Client: This site on a DUF3052 domain-containing protein mixes nonpolar patches with glutamates, arginines and lysines, so a nanobody has to cover greasy surface while accommodating the charges around it.

The target is: MTPLFKKLNYKGQEQILVVNAPESFKKELDALAQSTEVIIYSDSAKPEAVTFALCFVMTQAEIDRFISTVERKLPGDVVIWICYPKASSKRYKCDFNRDTGFGILGDYGLEAVRQVAIDEDWSALRFRKVEYIKNITRRESFALTKEAKRRTNRRGE

The starting nanobody is: QVQLQESGGGLVQAGGSLRLSCAASGSISGIQAMGWYRQAPGKEREQVAGITVFGGTNYADSVKGRFTISRDNDTVYLQMNSLKPEDTAVYYCAAGPRRFSSDSSGAAYWGQGTQVTVSS

In silico complex, binder last:
């Protein structure tokens, strides 16, 4: 297990789903594949046993597609990382930022819970199903679901 | 092995349109991105447009609003409108198992190129 995957909360999951990884991530994937089944996404992939997913996105359309095609099939307390270009990246640009791109995930019961730098070009934001989050802190700017907003605004219940 | 077959290049007057096609065949199940690069004489190869397996598109600033990339199964198209003499180049279809960068990293397979010439 590489230091990066420790930061990504990898706990020895049997299968990992990967979508649109950049060339700069190839070495990490090759190292991980020595001990874990890495499933590269295709429209025919069946990710029903996957509990750890990495999705590299540069556009809002790609976030929307992840939700409509993949997320509905991820069971239980799945570790979901949405990876997106840093504003400082010289090689990649995206049409959103952390504050504007991820609202749709709230409609599907997902909260942002942690951010990690992958490398000089990519950041990763971890999402978790809200029903598995025991203590939602008072960070209203990060609350995406109706349930998380209710918990952080106790007078509004 | 992936094979890329380009078509649709040629000579066109400024302000005209062309549509490039690129059909992928062979061991295509691992392809995550396809797109177009171009290289004019004496210049470095540059990304023109890309499309991912999730349908996300990106464009070089110099072609935004004029060029449109699209995908139908294993064929990628580049619709080029309002062509300028500056668009004259060899256009290369590219495909790869990973997302492309502006410096062409991530592309593993290349077509032989098709010439686009825009006359004034």
């Amino acid at each position: 297990m590489t230091p990066l995957f420790k930061k990504l909360n990898y706990k020895g999951q049997e299968q990992i789903l990967v979508v649109n990884a950049p060339e700069s991530f190839k070495k990490e994937l090759d190292a991980l594949a020595q001990s874990t089944e890495v499933i590269i996404y295709s429209d025919s992939a069946k990710p029903e046993a996957v509990t750890f997913a990495l999705c590299f996105v540069m556009t809002q359309a790609e976030i929307d597609r992840f939700i409509s095609t993949v997320e509905r099939k991820l069971p239980g307390d799945v570790v979901i990382w949405i990876c997106y270009p840093k504003a400082s990246s010289k090689r990649y640009k995206c049409d959103f930022n952390r504050d504007t791109g991820f609202g749709i995930l709230g409609d599907y019961g997902l909260e942002a819970v942690r951010q990690v730098a992958i490398d000089e070009d990519w950041s990763a934001l971890r999402f978790r199903k809200v029903e598995y989050i025991k203590n939602i802190t008072r960070r209203e700017s990060f609350a995406l679901t109706k349930e998380a907003k209710r918990r952080t605004n106790r007078r509004g219940e | 092995q992936v094979q890329l077959q380009e078509s649709g290049g040629g000579l066109v007057q400024a302000g005209g349109s062309l549509r490039l096609s690129c059909a992928a065949s062979g061991s295509i199940s691992g392809i995550q991105a396809m797109g177009w690069y171009r290289q004019a004489p004496g210049k470095e190869r540059e990304q023109v447009a890309g499309i991912t397996v999730f349908g996300g598109t990106n464009y070089a600033d110099s072609v935004k609003g004029r060029f449109t990339i699209s995908r139908d199964n294993d064929t990628v198209y580049l619709q080029m409108n309002s062509l300028k003499p500056e668009d004259t180049a060899v256009y290369y279809c590219a495909a790869g198992p990973r997302r492309f960068s502006s410096d062409s990293s991530g592309a593993a397979y290349w077509g032989q190129g098709t010439q686009v010439t825009v006359s004034s």

Consultant: All structures and binding changes here are computed, not measured in the lab. Residues are numbered sequentially along each chain, without an antibody numbering scheme.

Client: The binder's Phe54, in CDR2, rests against target Val19, Tyr41, Cys55, Glu62, Arg65, Phe66 and Val70. Does Phe54 to Leu weaken binding?

Consultant: No, it is predicted to strengthen it greatly, and this becomes the best design so far. Leucine keeps target Val19, Glu62, Arg65 and Phe66 but gives up Tyr41, Cys55 and Val70. Contacts alone don't explain the gain; perhaps leucine fits this largely nonpolar pocket more easily than a rigid ring.

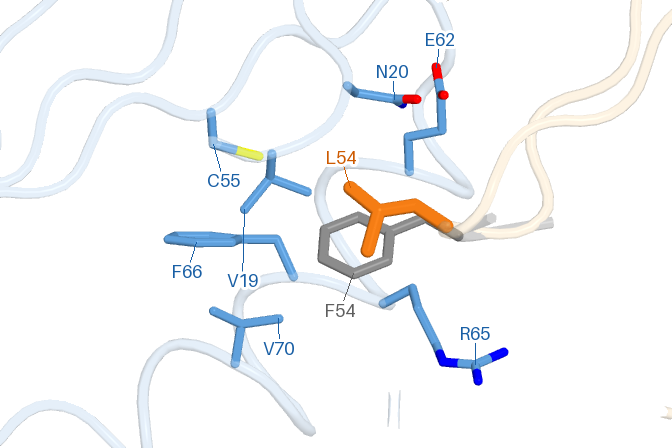
Phe54 to Leu, with the old side chain gray, the new one orange and target residues, including Val19, Glu62 and Phe66, blue. In every panel, a dashed line is a polar contact in that particular model; the text follows the consensus of the predictions, so the two can differ.

Client: Leu54 now sits against target Val19, Glu62, Arg65 and Phe66. Is the Leu54 to Ile variant a stronger binder?

Consultant: No, it's predicted to be weaker, so leucine stays. Isoleucine trades target Phe66 for Tyr41, and binder Thr52 loses a hydrogen bond to target Asn20. The two side chains are the same size, so branching next to the backbone may be the difficulty.

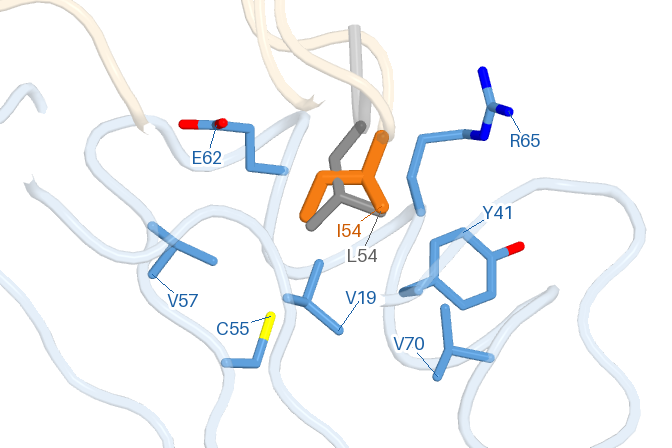
Leu54 to Ile, near target Val19, Tyr41, Glu62 and Arg65.

Client: With leucine in that same pocket as the reference, is binding preserved in the Leu54 to Val variant?

Consultant: No, predicted binding is sharply reduced. The variant cannot be placed reliably on the target, so its contacts are unknown. Valine branches early like isoleucine and is shorter, which could combine an awkward shape with too little reach.

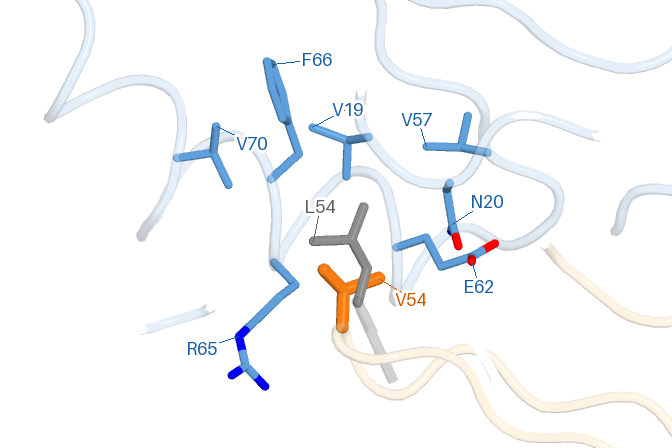
Leu54 to Val, laid onto the earlier design's pose, near target Val19, Glu62 and Phe66.

Client: In CDR3, binder Arg98 lies along target Ala21, Pro22, Glu23 and Lys26, forming a salt bridge with Glu23. Is binding enhanced by Arg98 to Tyr?

Consultant: Yes, it's enhanced in the prediction, and Tyr98 is carried forward with Leu54. Tyrosine covers the same residues without the salt bridge. Target Glu23 gains a hydrogen bond from the backbone of binder Gly106, though it loses packing with binder Ser105. The ring plausibly suits the alanine and proline surface, and it removes a positive charge beside target Lys26.

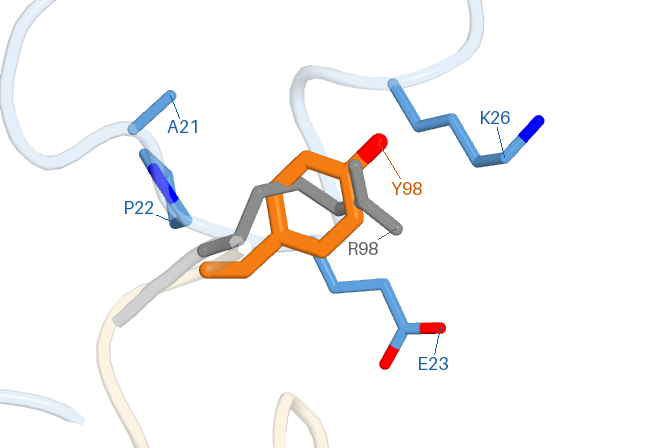
Arg98 to Tyr, beside target Ala21, Pro22, Glu23 and Lys26.

Client: Binder Arg99 touches target Asn20, Pro22, Met58 and Trp122, pairs with Glu62's charge, and hydrogen-bonds to the backbones of Asn20, Ala21 and Phe56. What is the impact of Arg99 to Ile?

Consultant: Predicted binding strength increases, so Ile99 joins the best design so far. Of those polar links, only the backbone bond to Ala21 survives, but isoleucine keeps the packing and adds target Tyr92. Binder Ser102 also gains contacts with target Lys90 and Arg91. A compact, uncharged residue probably costs less to bury beside methionine and tryptophan.

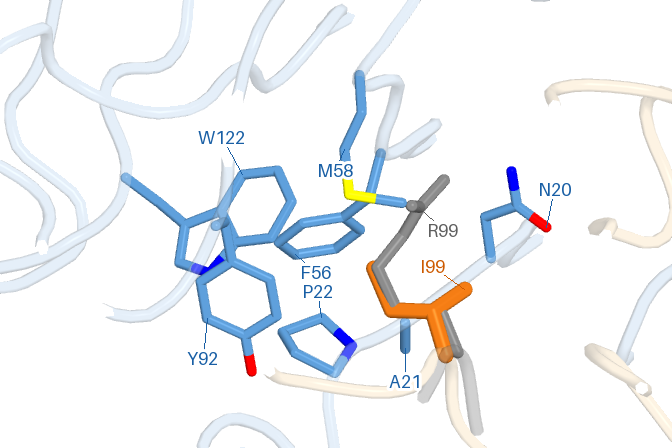
Arg99 to Ile, among target Asn20, Pro22, Met58, Tyr92 and Trp122.

Client: Binder Val53, in CDR2, leans on target Tyr41. Does Val53 to Ile weaken binding?

Consultant: No, modelled binding looks unaffected, and valine stays. Isoleucine meets the same tyrosine, so its extra carbon seems to find nothing useful to cover.

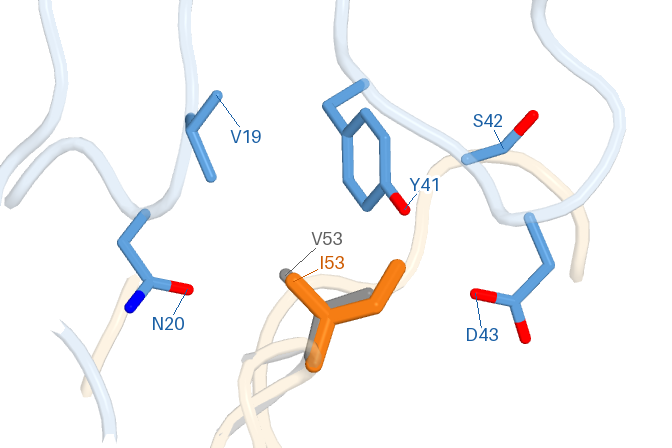
Val53 to Ile, beside target Tyr41 and its neighbours.

Client: Binder Ser102, in CDR3, hydrogen-bonds to the backbones of target Lys90 and Arg91 and nestles against Arg91. Is the Ser102 to Gly variant a stronger binder?

Consultant: No, it's expected to bind about as well, and serine is retained. Glycine loses those bonds and only grazes Arg91, while binder Ile99 loses target Tyr92. The bonds may be worth little because water can satisfy the same groups.

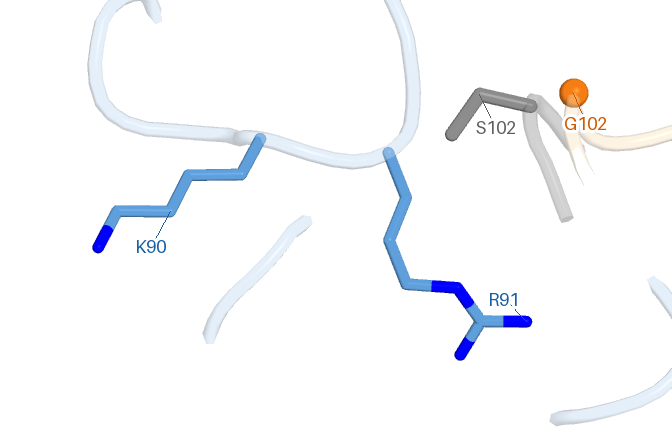
Ser102 to Gly, beside target Lys90 and Arg91.

Client: Binder Gly56, in CDR2, makes only glancing contact with target Thr59 and Glu62. Is binding preserved with Gly56 to Asp?

Consultant: No, it's predicted to fall steeply, so glycine stays. Aspartate presses against both residues, bringing its negative charge close to that of Glu62. Binder Thr52 also loses its hydrogen bond to target Asn20 and its packing with Asn20 and Glu62. Repulsion is the likely cause, perhaps compounded by crowding where there was no side chain.

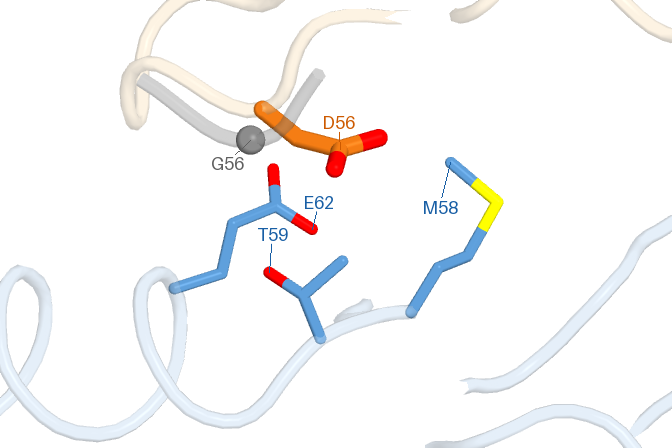
Gly56 to Asp, near target Met58, Thr59 and Glu62.

Client: Binder Ile99 contacts target Asn20, Pro22, Met58, Tyr92 and Trp122, with a backbone bond to Ala21. Is binding enhanced by Ile99 to Tyr?

Consultant: No, computed binding is diminished, and isoleucine remains. Tyrosine keeps the Ala21 bond, Met58 and Tyr92 but loses Asn20, Pro22 and Trp122. Binder Thr52 and Leu54 shed contacts too. The ring may be too bulky to settle into this space.

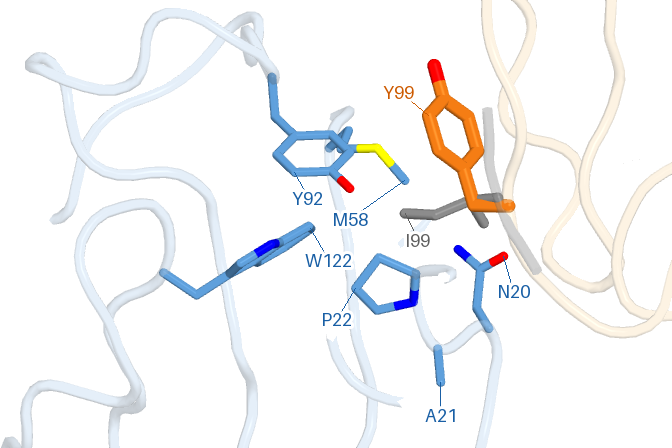
Ile99 to Tyr, among target Ala21, Met58, Tyr92 and Trp122.

Client: In the best design so far, Leu54 touches target Val19, Asn20, Glu62, Arg65 and Phe66. How does Leu54 to Tyr affect binding strength?

Consultant: It decreases in the prediction, so leucine is kept. Tyrosine reaches target Tyr41 and makes hydrogen bonds with Arg65 and Phe66, but leaves Asn20 and Glu62. Binder Gln32 and Thr52 both lose hydrogen bonds to Asn20, although binder Asp103 gains a salt bridge with target Arg91. Accommodating the ring appears to cost more than the new bonds repay.

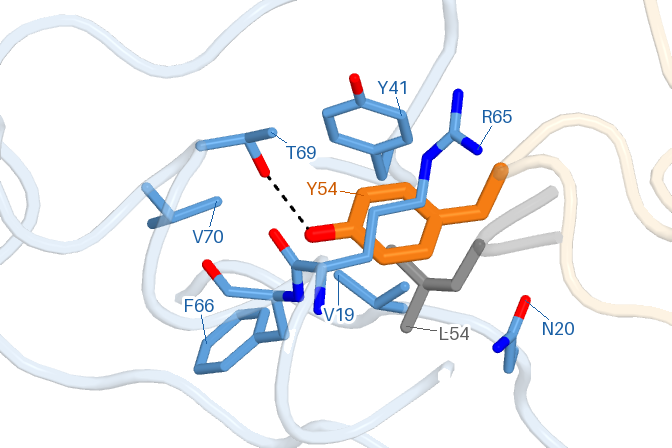
Leu54 to Tyr, near target Val19, Tyr41, Arg65 and Phe66.

Client: Back at binder Ser102, which holds the backbones of target Lys90 and Arg91, does Ser102 to Arg weaken binding?

Consultant: No, predicted binding looks unchanged, and the substitution isn't adopted. Arginine keeps the backbone bond and packing with Arg91, loses the Lys90 bond and reaches target Lys93. Added contact may offset the repulsion between those positive charges, or this edge may simply matter little.

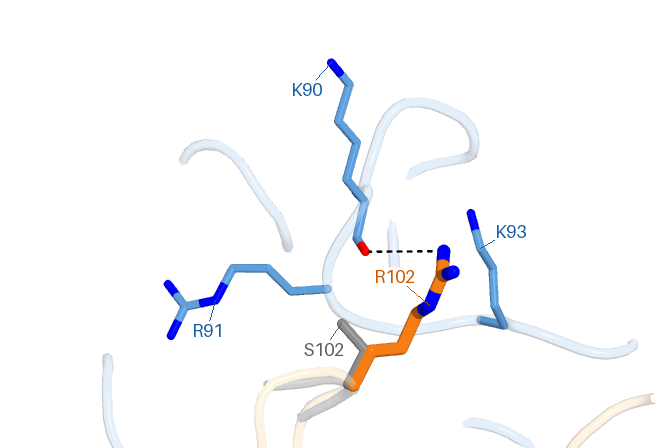
Ser102 to Arg, beside target Lys90, Arg91 and Lys93.

Client: Take binder Leu54 again, among target Val19, Asn20, Glu62, Arg65 and Phe66. Is the Leu54 to Met variant a stronger binder?

Consultant: No, it's modelled as binding about equally well, so leucine stays. Methionine keeps all those partners and adds target Tyr41. Like leucine, it is nonpolar, has no ring and doesn't branch next to the backbone, which may be what this pocket requires.

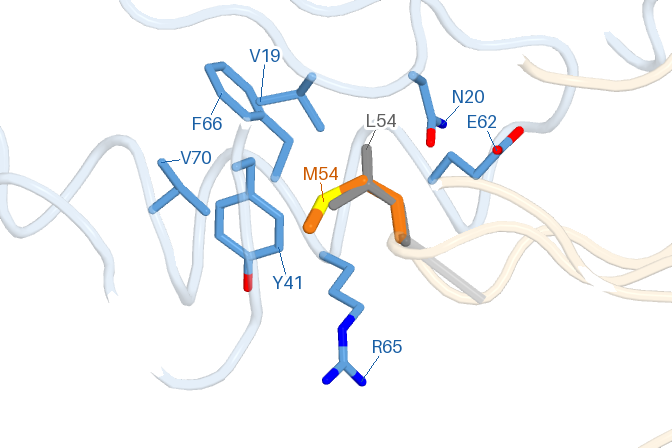
Leu54 to Met, near target Val19, Asn20, Tyr41 and Phe66.

Client: From that same leucine and its contacts, Leu54 to Phe restores the starting residue, now alongside Tyr98 and Ile99. Is binding preserved?

Consultant: No, it's predicted to be reduced, and leucine is retained. The ring regains target Tyr41, Cys55 and Val70, but both it and binder Thr52 lose touch with target Asn20. Fit again seems to matter more than how many residues a side chain reaches.

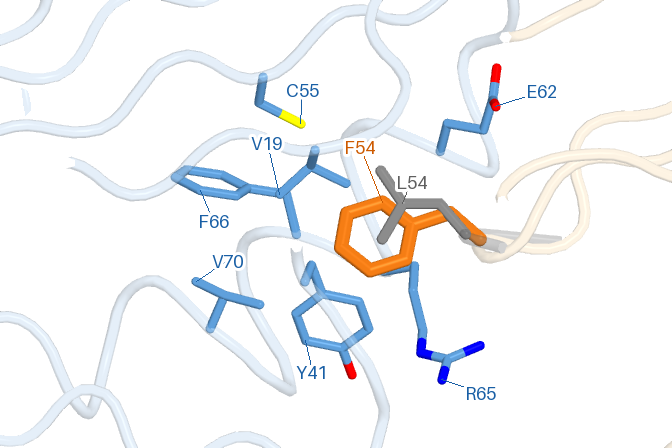
Leu54 to Phe, near target Tyr41, Cys55, Phe66 and Val70.

Client: Binder Thr52, in CDR2, sits against target Asn20 and Glu62 and hydrogen-bonds to both. Is binding enhanced by Thr52 to Tyr?

Consultant: No, it's essentially unaltered in the prediction, and threonine stays. Tyrosine gives up both partners and lies against target Met58. New nonpolar contact may compensate for the lost bonds. That is a reason for caution in blaming other variants' setbacks on the Thr52 bond to Asn20 alone.

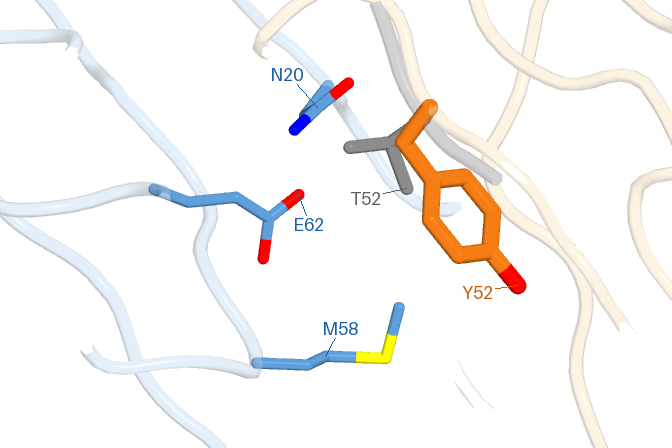
Thr52 to Tyr, near target Asn20, Met58 and Glu62.

Client: Binder Ile99 is still surrounded by target Asn20, Pro22, Met58, Tyr92 and Trp122. What does Ile99 to Ala do to binding strength?

Consultant: Computed binding strength is about the same, and isoleucine is kept. Alanine retains only the Asn20 contact and the backbone bond to target Ala21. This suggests that isoleucine's advantage over arginine comes more from removing a long, charged side chain than from its own packing, and that also fits the decline with bulky tyrosine.

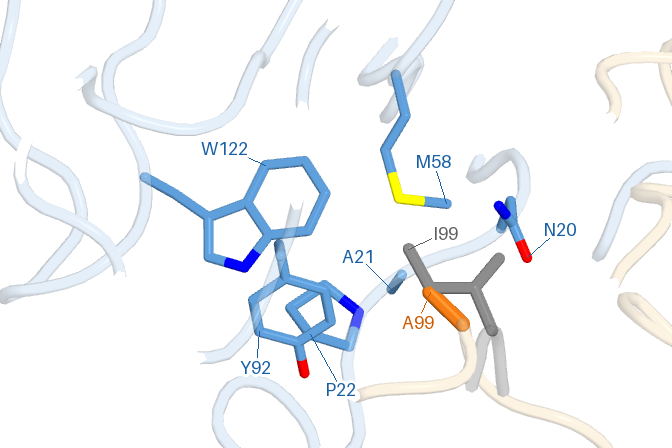
Ile99 to Ala, among target Asn20, Ala21, Met58 and Trp122.

Client: Binder Ser29, in CDR1, just brushes target Tyr41 and Ser42. Does Ser29 to Gln weaken binding?

Consultant: No, binding is expected to be unaffected, and serine stays. Glutamine forms a hydrogen bond with target Ser44, but a bond at the rim probably offers little over one to water.

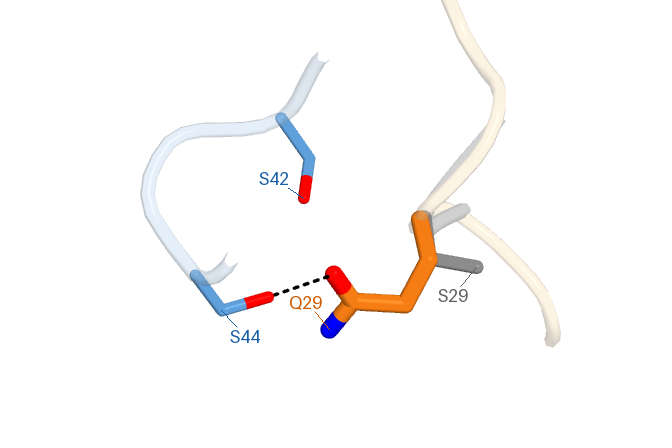
Ser29 to Gln, near target Ser42 and Ser44.

Client: Which design is best overall?

Consultant: The one combining Phe54 to Leu, Arg98 to Tyr and Arg99 to Ile. It is predicted to bind far better than the start, with a confidently modelled interface.

Its sequence is: QVQLQESGGGLVQAGGSLRLSCAASGSISGIQAMGWYRQAPGKEREQVAGITVLGGTNYADSVKGRFTISRDNDTVYLQMNSLKPEDTAVYYCAAGPYIFSSDSSGAAYWGQGTQVTVSS

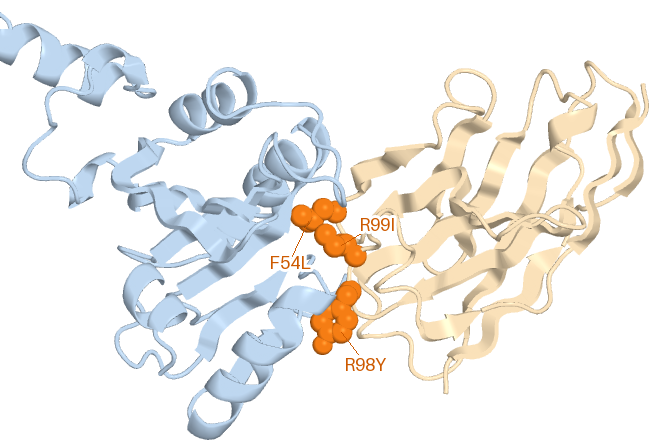
The whole final complex, with the target pale blue, the binder pale orange and the side chains that differ from the start as orange spheres.

Client: What does this target want from a binder?

Consultant: The predictions favor well-fitting, uncharged side chains at binder positions 54, 98 and 99. At 54, that means leucine or methionine for the pocket around target Val19 and Phe66. At 98, tyrosine is preferred to arginine along target Ala21 to Lys26. At 99, compact isoleucine or alanine serves, with the backbone bonded to target Ala21.

Binder Gln32 and Thr52 add hydrogen bonds around target Asn20, and binder Ser105 and Gly106 engage target Glu23, though their individual worth is uncertain. Binder positions 29, 52, 53 and 102 tolerate the substitutions tried without clear gain. The predictions argue against aromatic rings or early branching at 54, arginine or tyrosine at 99, and an acid in place of binder Gly56 beside target Glu62.